Side-chain changes in a minibinder designed against TsaE

The target was the tRNA threonylcarbamoyladenosine biosynthesis protein TsaE from Synergistota, with the sequence: MGDPSRIEKDGFNFVSSSPEETKTLAGHLSRYSFPGLVVLISGLLGAGKTEFVRGFVSSMTRDEVKSPSFTLINEYKGNIPIAHVDLYRIERNASMEISLEEYIREGFIVLVEWPENWDGEEPQESWKIELAMPEDFLQSAGRKNTRLVKATCEGGVACQRLERFISGFRSAWGEVER

The starting design was a 75-residue minibinder with the sequence: GEREREIERLEKRLHALRGIQKKLMFRALGLQQEAEEASAEEAARKKATIARLRKINEPYEAQFQETARQWLALQ

In silico complex, binder last:
């Protein structure tokens, strides 16, 4: 494990050992979200993207978090409304028919799973959340369900908010786990 | 065999130790986020609690590192 100061200019790394840890992290991060933020959530099938979404949404709304379904977009009410879209099974043209840009303009937080299938304009304000496998056993703490959660950003407000989250994390605990 | 059972015990212990440490970490993070909006007096109390949580964590980290060394010796 290298330098504990692994946070790059626009990045944050965290080791999650369980679905519950992924949900909890997402909930803490959501407190720094804002109207019009796009959260791009990537990773292989089964990497925990849906658990991240559940943690984020349940922290922001009293609505019941919906099970996966045929619905292209799940909307959640709250002080800041949330639109959750999963592009896994969507042809590229279908996402343009949904007009994710209109959700952004209307002040929704837009959570996008499988952003690789997005064929619209790149969002101006975004967090990019990548879930990946750790490289060695000690990072994994001996469990194969461990995930490295990497968060980066684009946009002035999105990056300012992510930097506030990271700064608070450092103040509370120091470096992110290796 | 006996070696495989010992490896399994060490792996369970590593997982348990990290589980405890993560709970302490999330408690500290929640307190930090609350302190950002609290009065000066409340923020100071929350920061003191954060410091205690980090202190509580120190022996867990030491135990994790020792258990990891024992695990590596059996590979």
């Amino acid at each position: 494990m290298g330098d504990p100061s692994r946070i790059e200019k626009d990045g944050f790394n965290f080791v999650s050992s369980s679905p519950e840890e992924t949900k909890t992290l997402a909930g803490h991060l959501s407190r720094y979200s804002f109207p019009g933020l796009v959260v791009l959530i990537s990773g292989l099938l089964g990497a925990g993207k849906t658990e991240f979404v559940r943690g984020f949404v349940s922290s922001m709304t009293r609505d019941e978090v919906k099970s996966p379904s045929f619905t292209l977009i799940n909307e959640y009410k709250g002080n800041i409304p949330i639109a959750h879209v999963d592009l896994y099974r969507i042809e590229r043209n279908a996402s343009m028919e949904i007009s994710l840009e209109e959700y952004i303009r209307e002040g929704f937080i837009v959570l996008v799973e499988w952003p690789e299938n997005w064929d619209g304009e790149e969002p101006q304000e975004s967090w990019k959340i990548e879930l990946a496998m750790p490289e060695d056993f000690l990072q994994s703490a001996g469990r194969k369900n461990t995930r490295l959660v990497k968060a980066t950003c684009e946009g002035g407000v999105a990056c300012q908010r992510l930097e506030r989250f990271i700064s608070g994390f450092r103040s509370a605990w120091g470096e992110v786990e290796r | 065999g006996e070696r495989e059972r010992e490896i399994e015990r060490l792996e369970k212990r590593l997982h348990a130790l990290r589980g405890i440490q993560k709970k302490l970490m999330f408690r500290a993070l929640g307190l930090q986020q609350e302190a950002e909006e609290a009065s000066a007096e409340e923020a100071a109390r929350k920061k003191a609690t954060i410091a205690r949580l980090r202190k509580i964590n120190e022996p867990y980290e030491a135990q994790f590192q020792e258990t990891a060394r024992q695990w590596l010796a059996l590979q």

The site comprised the target's helical surfaces around His28 and Phe169, the strand carrying Phe14, and a patch around Phe137. The binder's first helix made most of the starting contacts, and its second helix reached the target's Trp173, Phe137 and Leu138. None of these binders was made or assayed, and all structures and binding effects are predictions. Each round mutated the current lead and was compared with it.

Round 1 put tryptophan in place of Gln32, in the first helix, and the predicted effect was positive. Glutamine had packed on the target's Gly168 and Ala172, whereas tryptophan covered Gly168 and Ser171. Glycine leaves a helix surface exposed, which may suit a broad, flat ring. The binder's Ala28 also shifted from the target's Trp173 to Ala172. This design became the current lead.

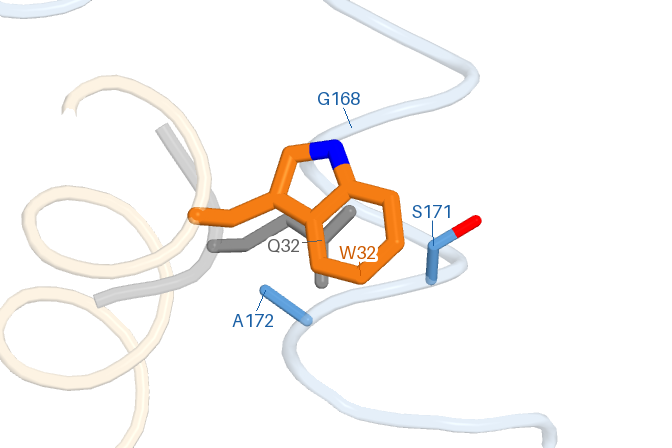
Tryptophan in place of Gln32 with target Gly168, Ser171 and Ala172, colored as in all close-ups: old side chain gray, new one orange, target residues blue. Throughout, dashed lines are the polar contacts of just the one model drawn; some don't hold up in repeat predictions, and the text doesn't count them.

Round 2 combined glutamate in place of Lys12, aspartate in place of Glu34 and tyrosine in place of Trp71. The modelled interface improved. Glu12 only grazed the target's Arg143, but Asp34 formed a salt bridge with the target's Arg31, where glutamate had made no lasting contact. On the second helix, Tyr71 retained the packing on the target's Phe137 and added Leu138. The binder's Trp32 also reached the target's Ser167. This round could not apportion the gain, and all three mutations were carried forward.

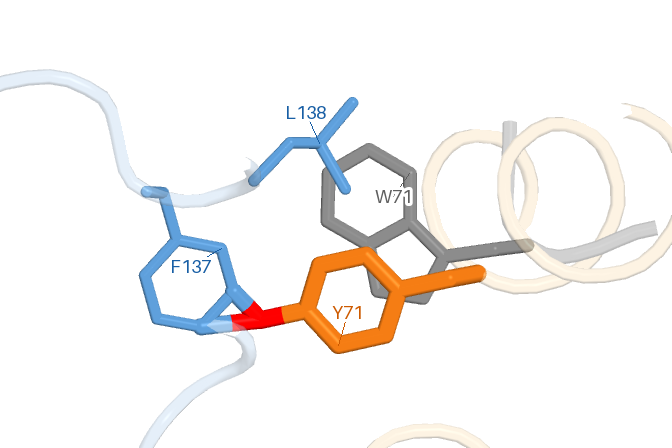
Tyrosine in place of Trp71, with target Phe137 and Leu138.

With tryptophan in place of Phe64, in the second helix, the round 3 design was predicted to bind more tightly. Phenylalanine had only brushed the target's Gly2 and Leu138, while tryptophan packed against Leu138. The larger ring probably closed a gap beside this nonpolar side chain. The mutation joined the current lead.

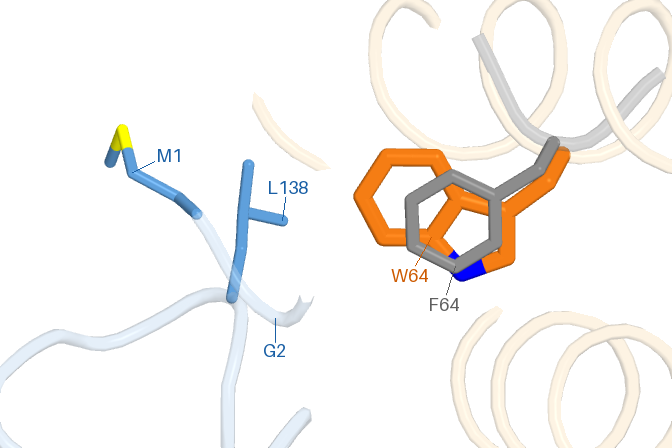
Tryptophan in place of Phe64, with target Met1, Gly2 and Leu138.

Round 4 tried serine in place of Arg18, in the first helix, and it underperformed in silico. Neither side chain held a stable contact with the target, so direct contacts did not explain the result. Serine's lower helix propensity may have contributed. Arg18 was retained.

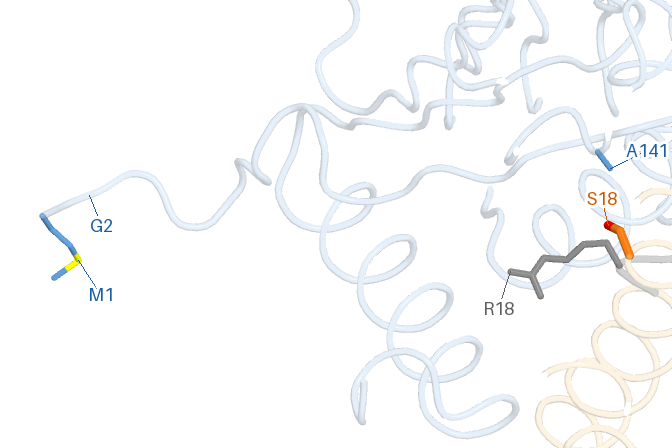
Serine in place of Arg18, with target Met1, Gly2 and Ala141.

Histidine in place of Tyr71, in round 5, was expected to hurt. Tyrosine had rested against the target's Phe137 and Leu138, and histidine scarcely reached either. Its smaller, more polar ring was probably a poorer cover for this hydrophobic patch, and the current lead kept tyrosine.

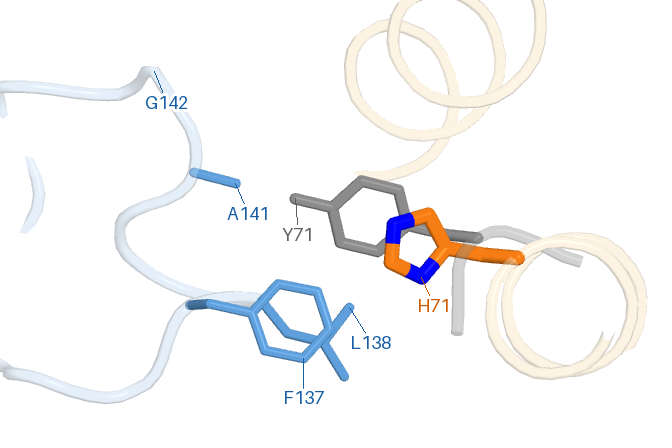
Histidine in place of Tyr71, with target Phe137, Leu138, Ala141 and Gly142.

Round 6 put phenylalanine in place of each of Leu29, Ile50 and Gln75, and the modelled interface deteriorated. Phe29 kept leucine's contacts with the target's His28, Phe165, Gly168 and Phe169 and added Ala172. Phe50 packed on the target's Ser171 and Ala172, which isoleucine had only skimmed. At the binder's C-terminus, Phe75 lost glutamine's contact with the target's Phe137. The new rings may have crowded the interface, but no single mutation could be blamed, and none was kept.

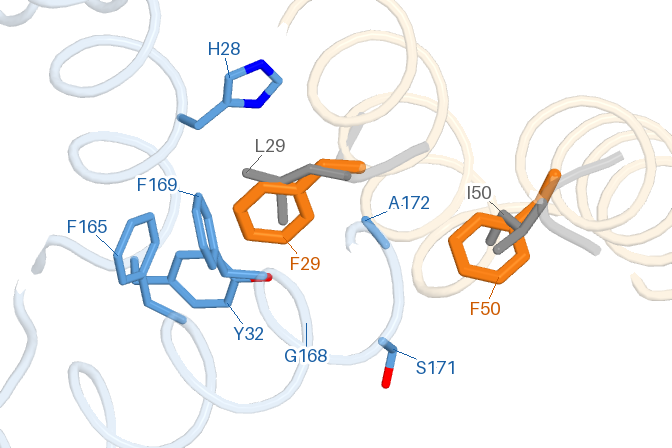
Phenylalanine in place of Leu29 and Ile50, with target His28, Tyr32, Phe165, Gly168, Phe169, Ser171 and Ala172.

Round 7 introduced tryptophan in place of Glu12, valine in place of Arg18 and glutamate in place of Gln65. The predicted effect was negative. Trp12 packed on the target's Arg143, Val18 lightly touched the target's Ser17 and Arg178, and position 65 still had no steady partner. The binder's Glu11 and Leu14 both left the target's Ala141. Valine, like serine, favors helices less than arginine does, although its share in the result was unresolved. The set was discarded.

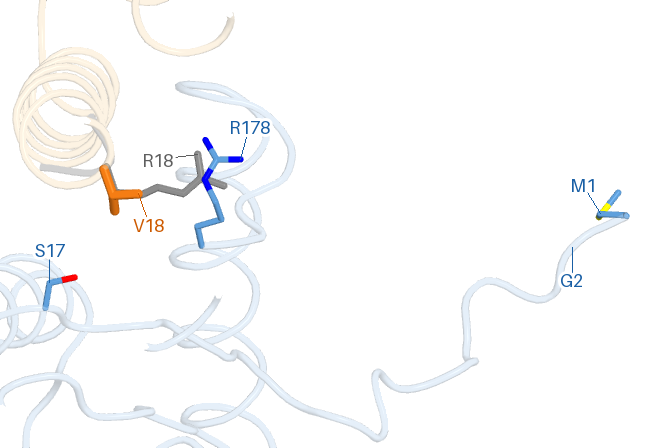
Valine in place of Arg18, with target Met1, Gly2, Ser17 and Arg178.

In round 8, leucine in place of Gly30 gave a design predicted to bind much more weakly. This first-helix glycine had lain just within reach of the target's His28 and Arg31, and leucine packed directly on His28. The added contact did little to explain so large a loss. One possibility is that the helix sits too close to the target here to accommodate a bulky side chain. Glycine stayed.

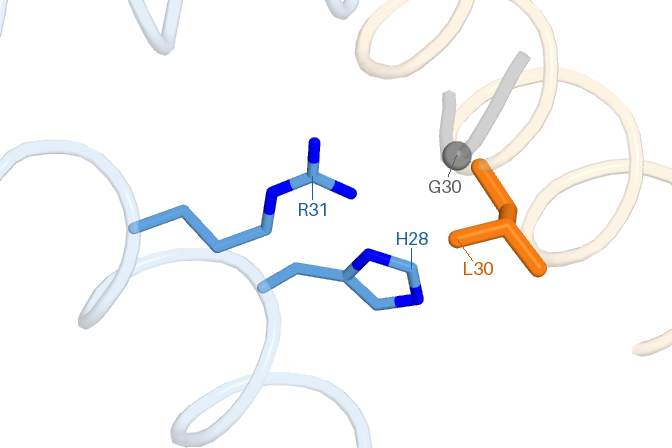
Leucine in place of Gly30, with target His28 and Arg31.

Round 9 placed aspartate in place of Gln33, which underperformed in silico. From the first helix, glutamine had hydrogen-bonded to the target's Arg31 and to both the backbone and side chain of His28. Aspartate still packed on the target's Arg31 and Tyr32, but hydrogen-bonded only to Tyr32. Being shorter and lacking an amide donor, it apparently could not reproduce the network, and it was not adopted.

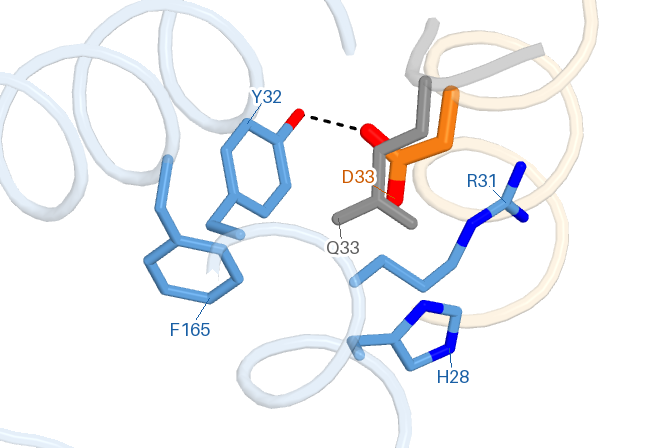
Aspartate in place of Gln33, with target His28, Arg31, Tyr32 and Phe165.

For glutamine in place of Lys22, in round 10, the predicted effect was strongly negative. Glutamine preserved this first-helix position's packing on the target's Phe14 and Glu21 and its hydrogen bond to the Val15 backbone. It lost the salt bridge with Glu21 and the hydrogen bond to Ser17. Lysine's charge and reach therefore seemed central to this polar site, and the current lead was unchanged.

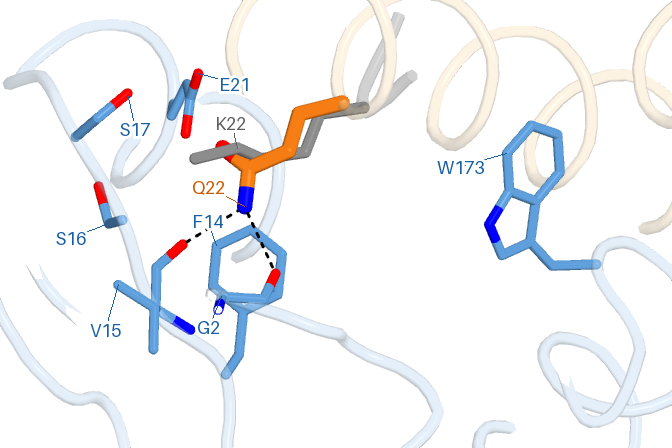
Glutamine in place of Lys22, with target Gly2, Phe14, Val15, Ser16, Ser17, Glu21 and Trp173.

Round 11 used tryptophan in place of Asp34, and the modelled interface deteriorated. The salt bridge with the target's Arg31 gave way to a glancing contact. An aromatic ring can stack on arginine, but here it appeared a poor substitute for the charge pair. Aspartate was retained.

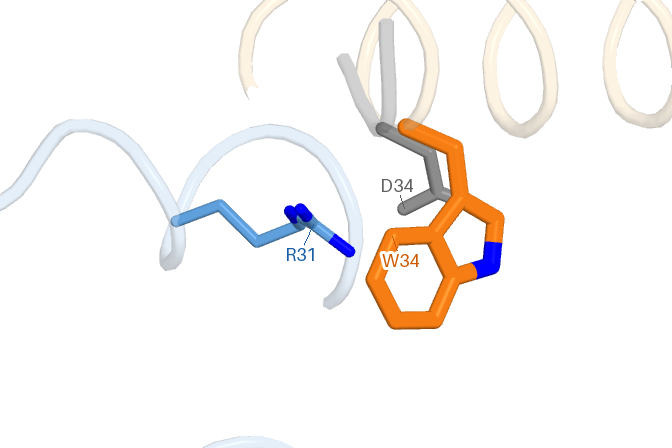
Tryptophan in place of Asp34, with target Arg31.

Round 12 combined arginine in place of Leu14, arginine in place of Phe26 and phenylalanine in place of Leu29, all in the first helix. The design was predicted to bind far more weakly, and it could not be placed reliably on the target. In the current lead, Leu14 contacted the target's Ala141, while Phe26 nestled among the target's Phe14, Thr24, Leu25 and His28, next to the patch covered by the binder's Leu29. Burying a charge at position 26 was a plausible cause, but it was not isolated. All three mutations were dropped.

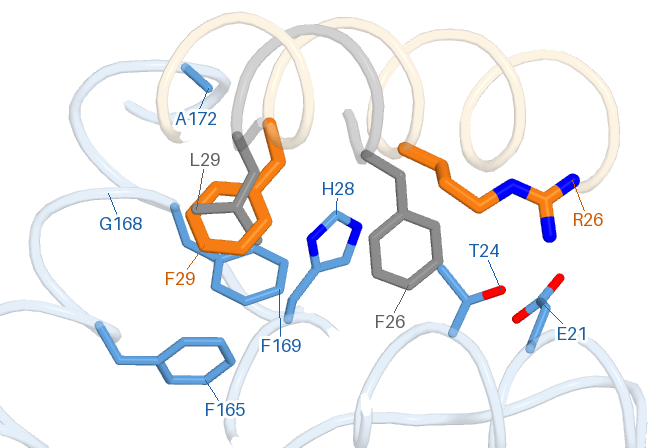
Arginine in place of Phe26 and phenylalanine in place of Leu29, with target Glu21, Thr24, His28, Phe165, Gly168, Phe169 and Ala172.

Tyrosine in place of Ile50, in round 13, was expected to hurt considerably. Where this second-helix isoleucine had made only faint contact, tyrosine hydrogen-bonded to the target's Ser171 and the Ala172 backbone and packed on Ala172. Farther away, the binder's Glu11 and Leu14 lost the target's Ala141, and its Met25 lost the target's Phe14. The ring may have gained local contacts by displacing the binder, as phenylalanine here might also have done in round 6. Isoleucine remained.

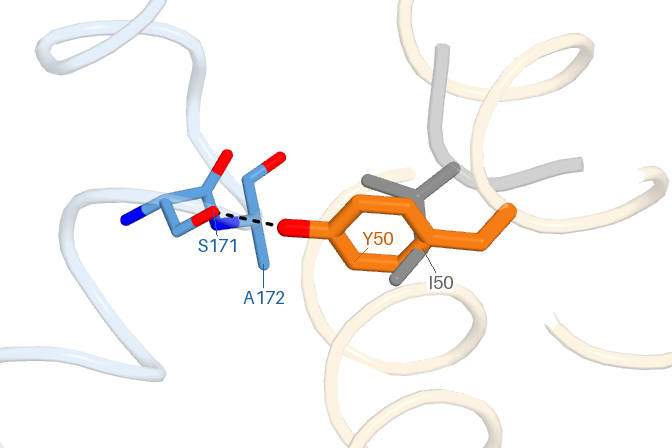
Tyrosine in place of Ile50, with target Ser171 and Ala172.

Round 14 put isoleucine in place of Leu72, near the end of the second helix, and predicted binding was essentially unchanged. Both isomers packed on the target's Phe137 and Leu138, suggesting some tolerance for the shape of this aliphatic side chain. The current lead kept leucine.

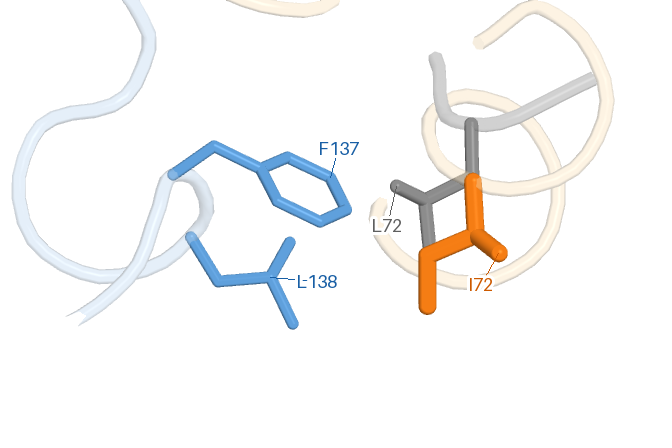
Isoleucine in place of Leu72, with target Phe137 and Leu138.

With leucine in place of Ala68, the round 15 design underperformed in silico. Alanine had packed on the target's Leu138, but leucine found no stable contact, and the binder's Tyr71 and Leu72 also lost Leu138. A small side chain probably allowed the second helix to approach this residue closely. Alanine was kept.

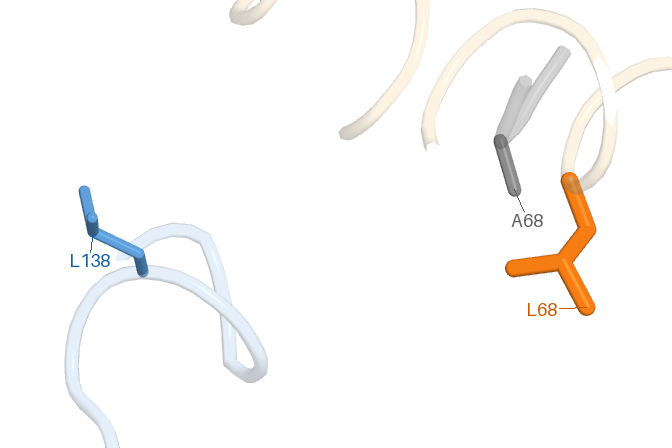
Leucine in place of Ala68, with target Leu138.

Round 16 restored tryptophan in place of Tyr71, and the predicted effect was negative. Both rings packed on the target's Phe137 and Leu138, so these contacts did not account for the difference, although the binder's Leu14 lost the target's Ala141. Together with round 5, this suggested that tyrosine fitted better than either the smaller or the larger ring. Tyrosine stayed.

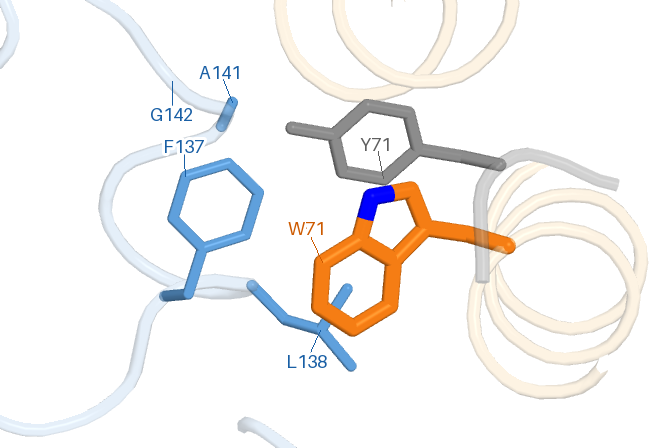
Tryptophan in place of Tyr71, with target Phe137, Leu138, Ala141 and Gly142.

The best design overall was that of round 3, which carried Glu12, Trp32, Asp34, Trp64 and Tyr71. It had a confidently modelled interface and far outperformed the starting design in silico. Its sequence was: GEREREIERLEERLHALRGIQKKLMFRALGLWQDAEEASAEEAARKKATIARLRKINEPYEAQWQETARQYLALQ

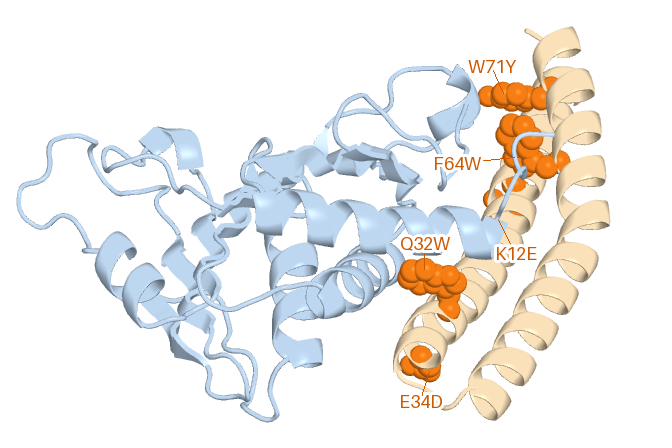
The final complex, with the target in pale blue, the binder in pale orange and side chains that differ from the start as orange spheres.

The predictions favored a first helix with a nonpolar center and well-matched polar residues on either side. The binder's Met25, Phe26 and Leu29 covered the surface formed by the target's Phe14, Leu25, His28, Phe165, Phe169 and Trp173, although none was varied alone. Beside them, a broad ring at binder position 32 suited the target's Gly168 and Ser171. The favored polar partners were Lys22 for the target's Glu21 and Ser17, Gln33 for its His28 and Arg31, and Asp34 for Arg31. On the second helix, the target's Phe137 and Leu138 were best served by tryptophan at 64, alanine at 68, tyrosine at 71 and leucine or isoleucine at 72.

The predictions disfavored removing the charge at binder position 22 or 34, trading Gln33 for aspartate or Arg18 for serine, and adding bulk at 30, 50 or 68. A larger side chain was expected to help at 32 and 64, where there seemed to be room for it, but at 30 and 50 new local contacts came with a much poorer modelled interface.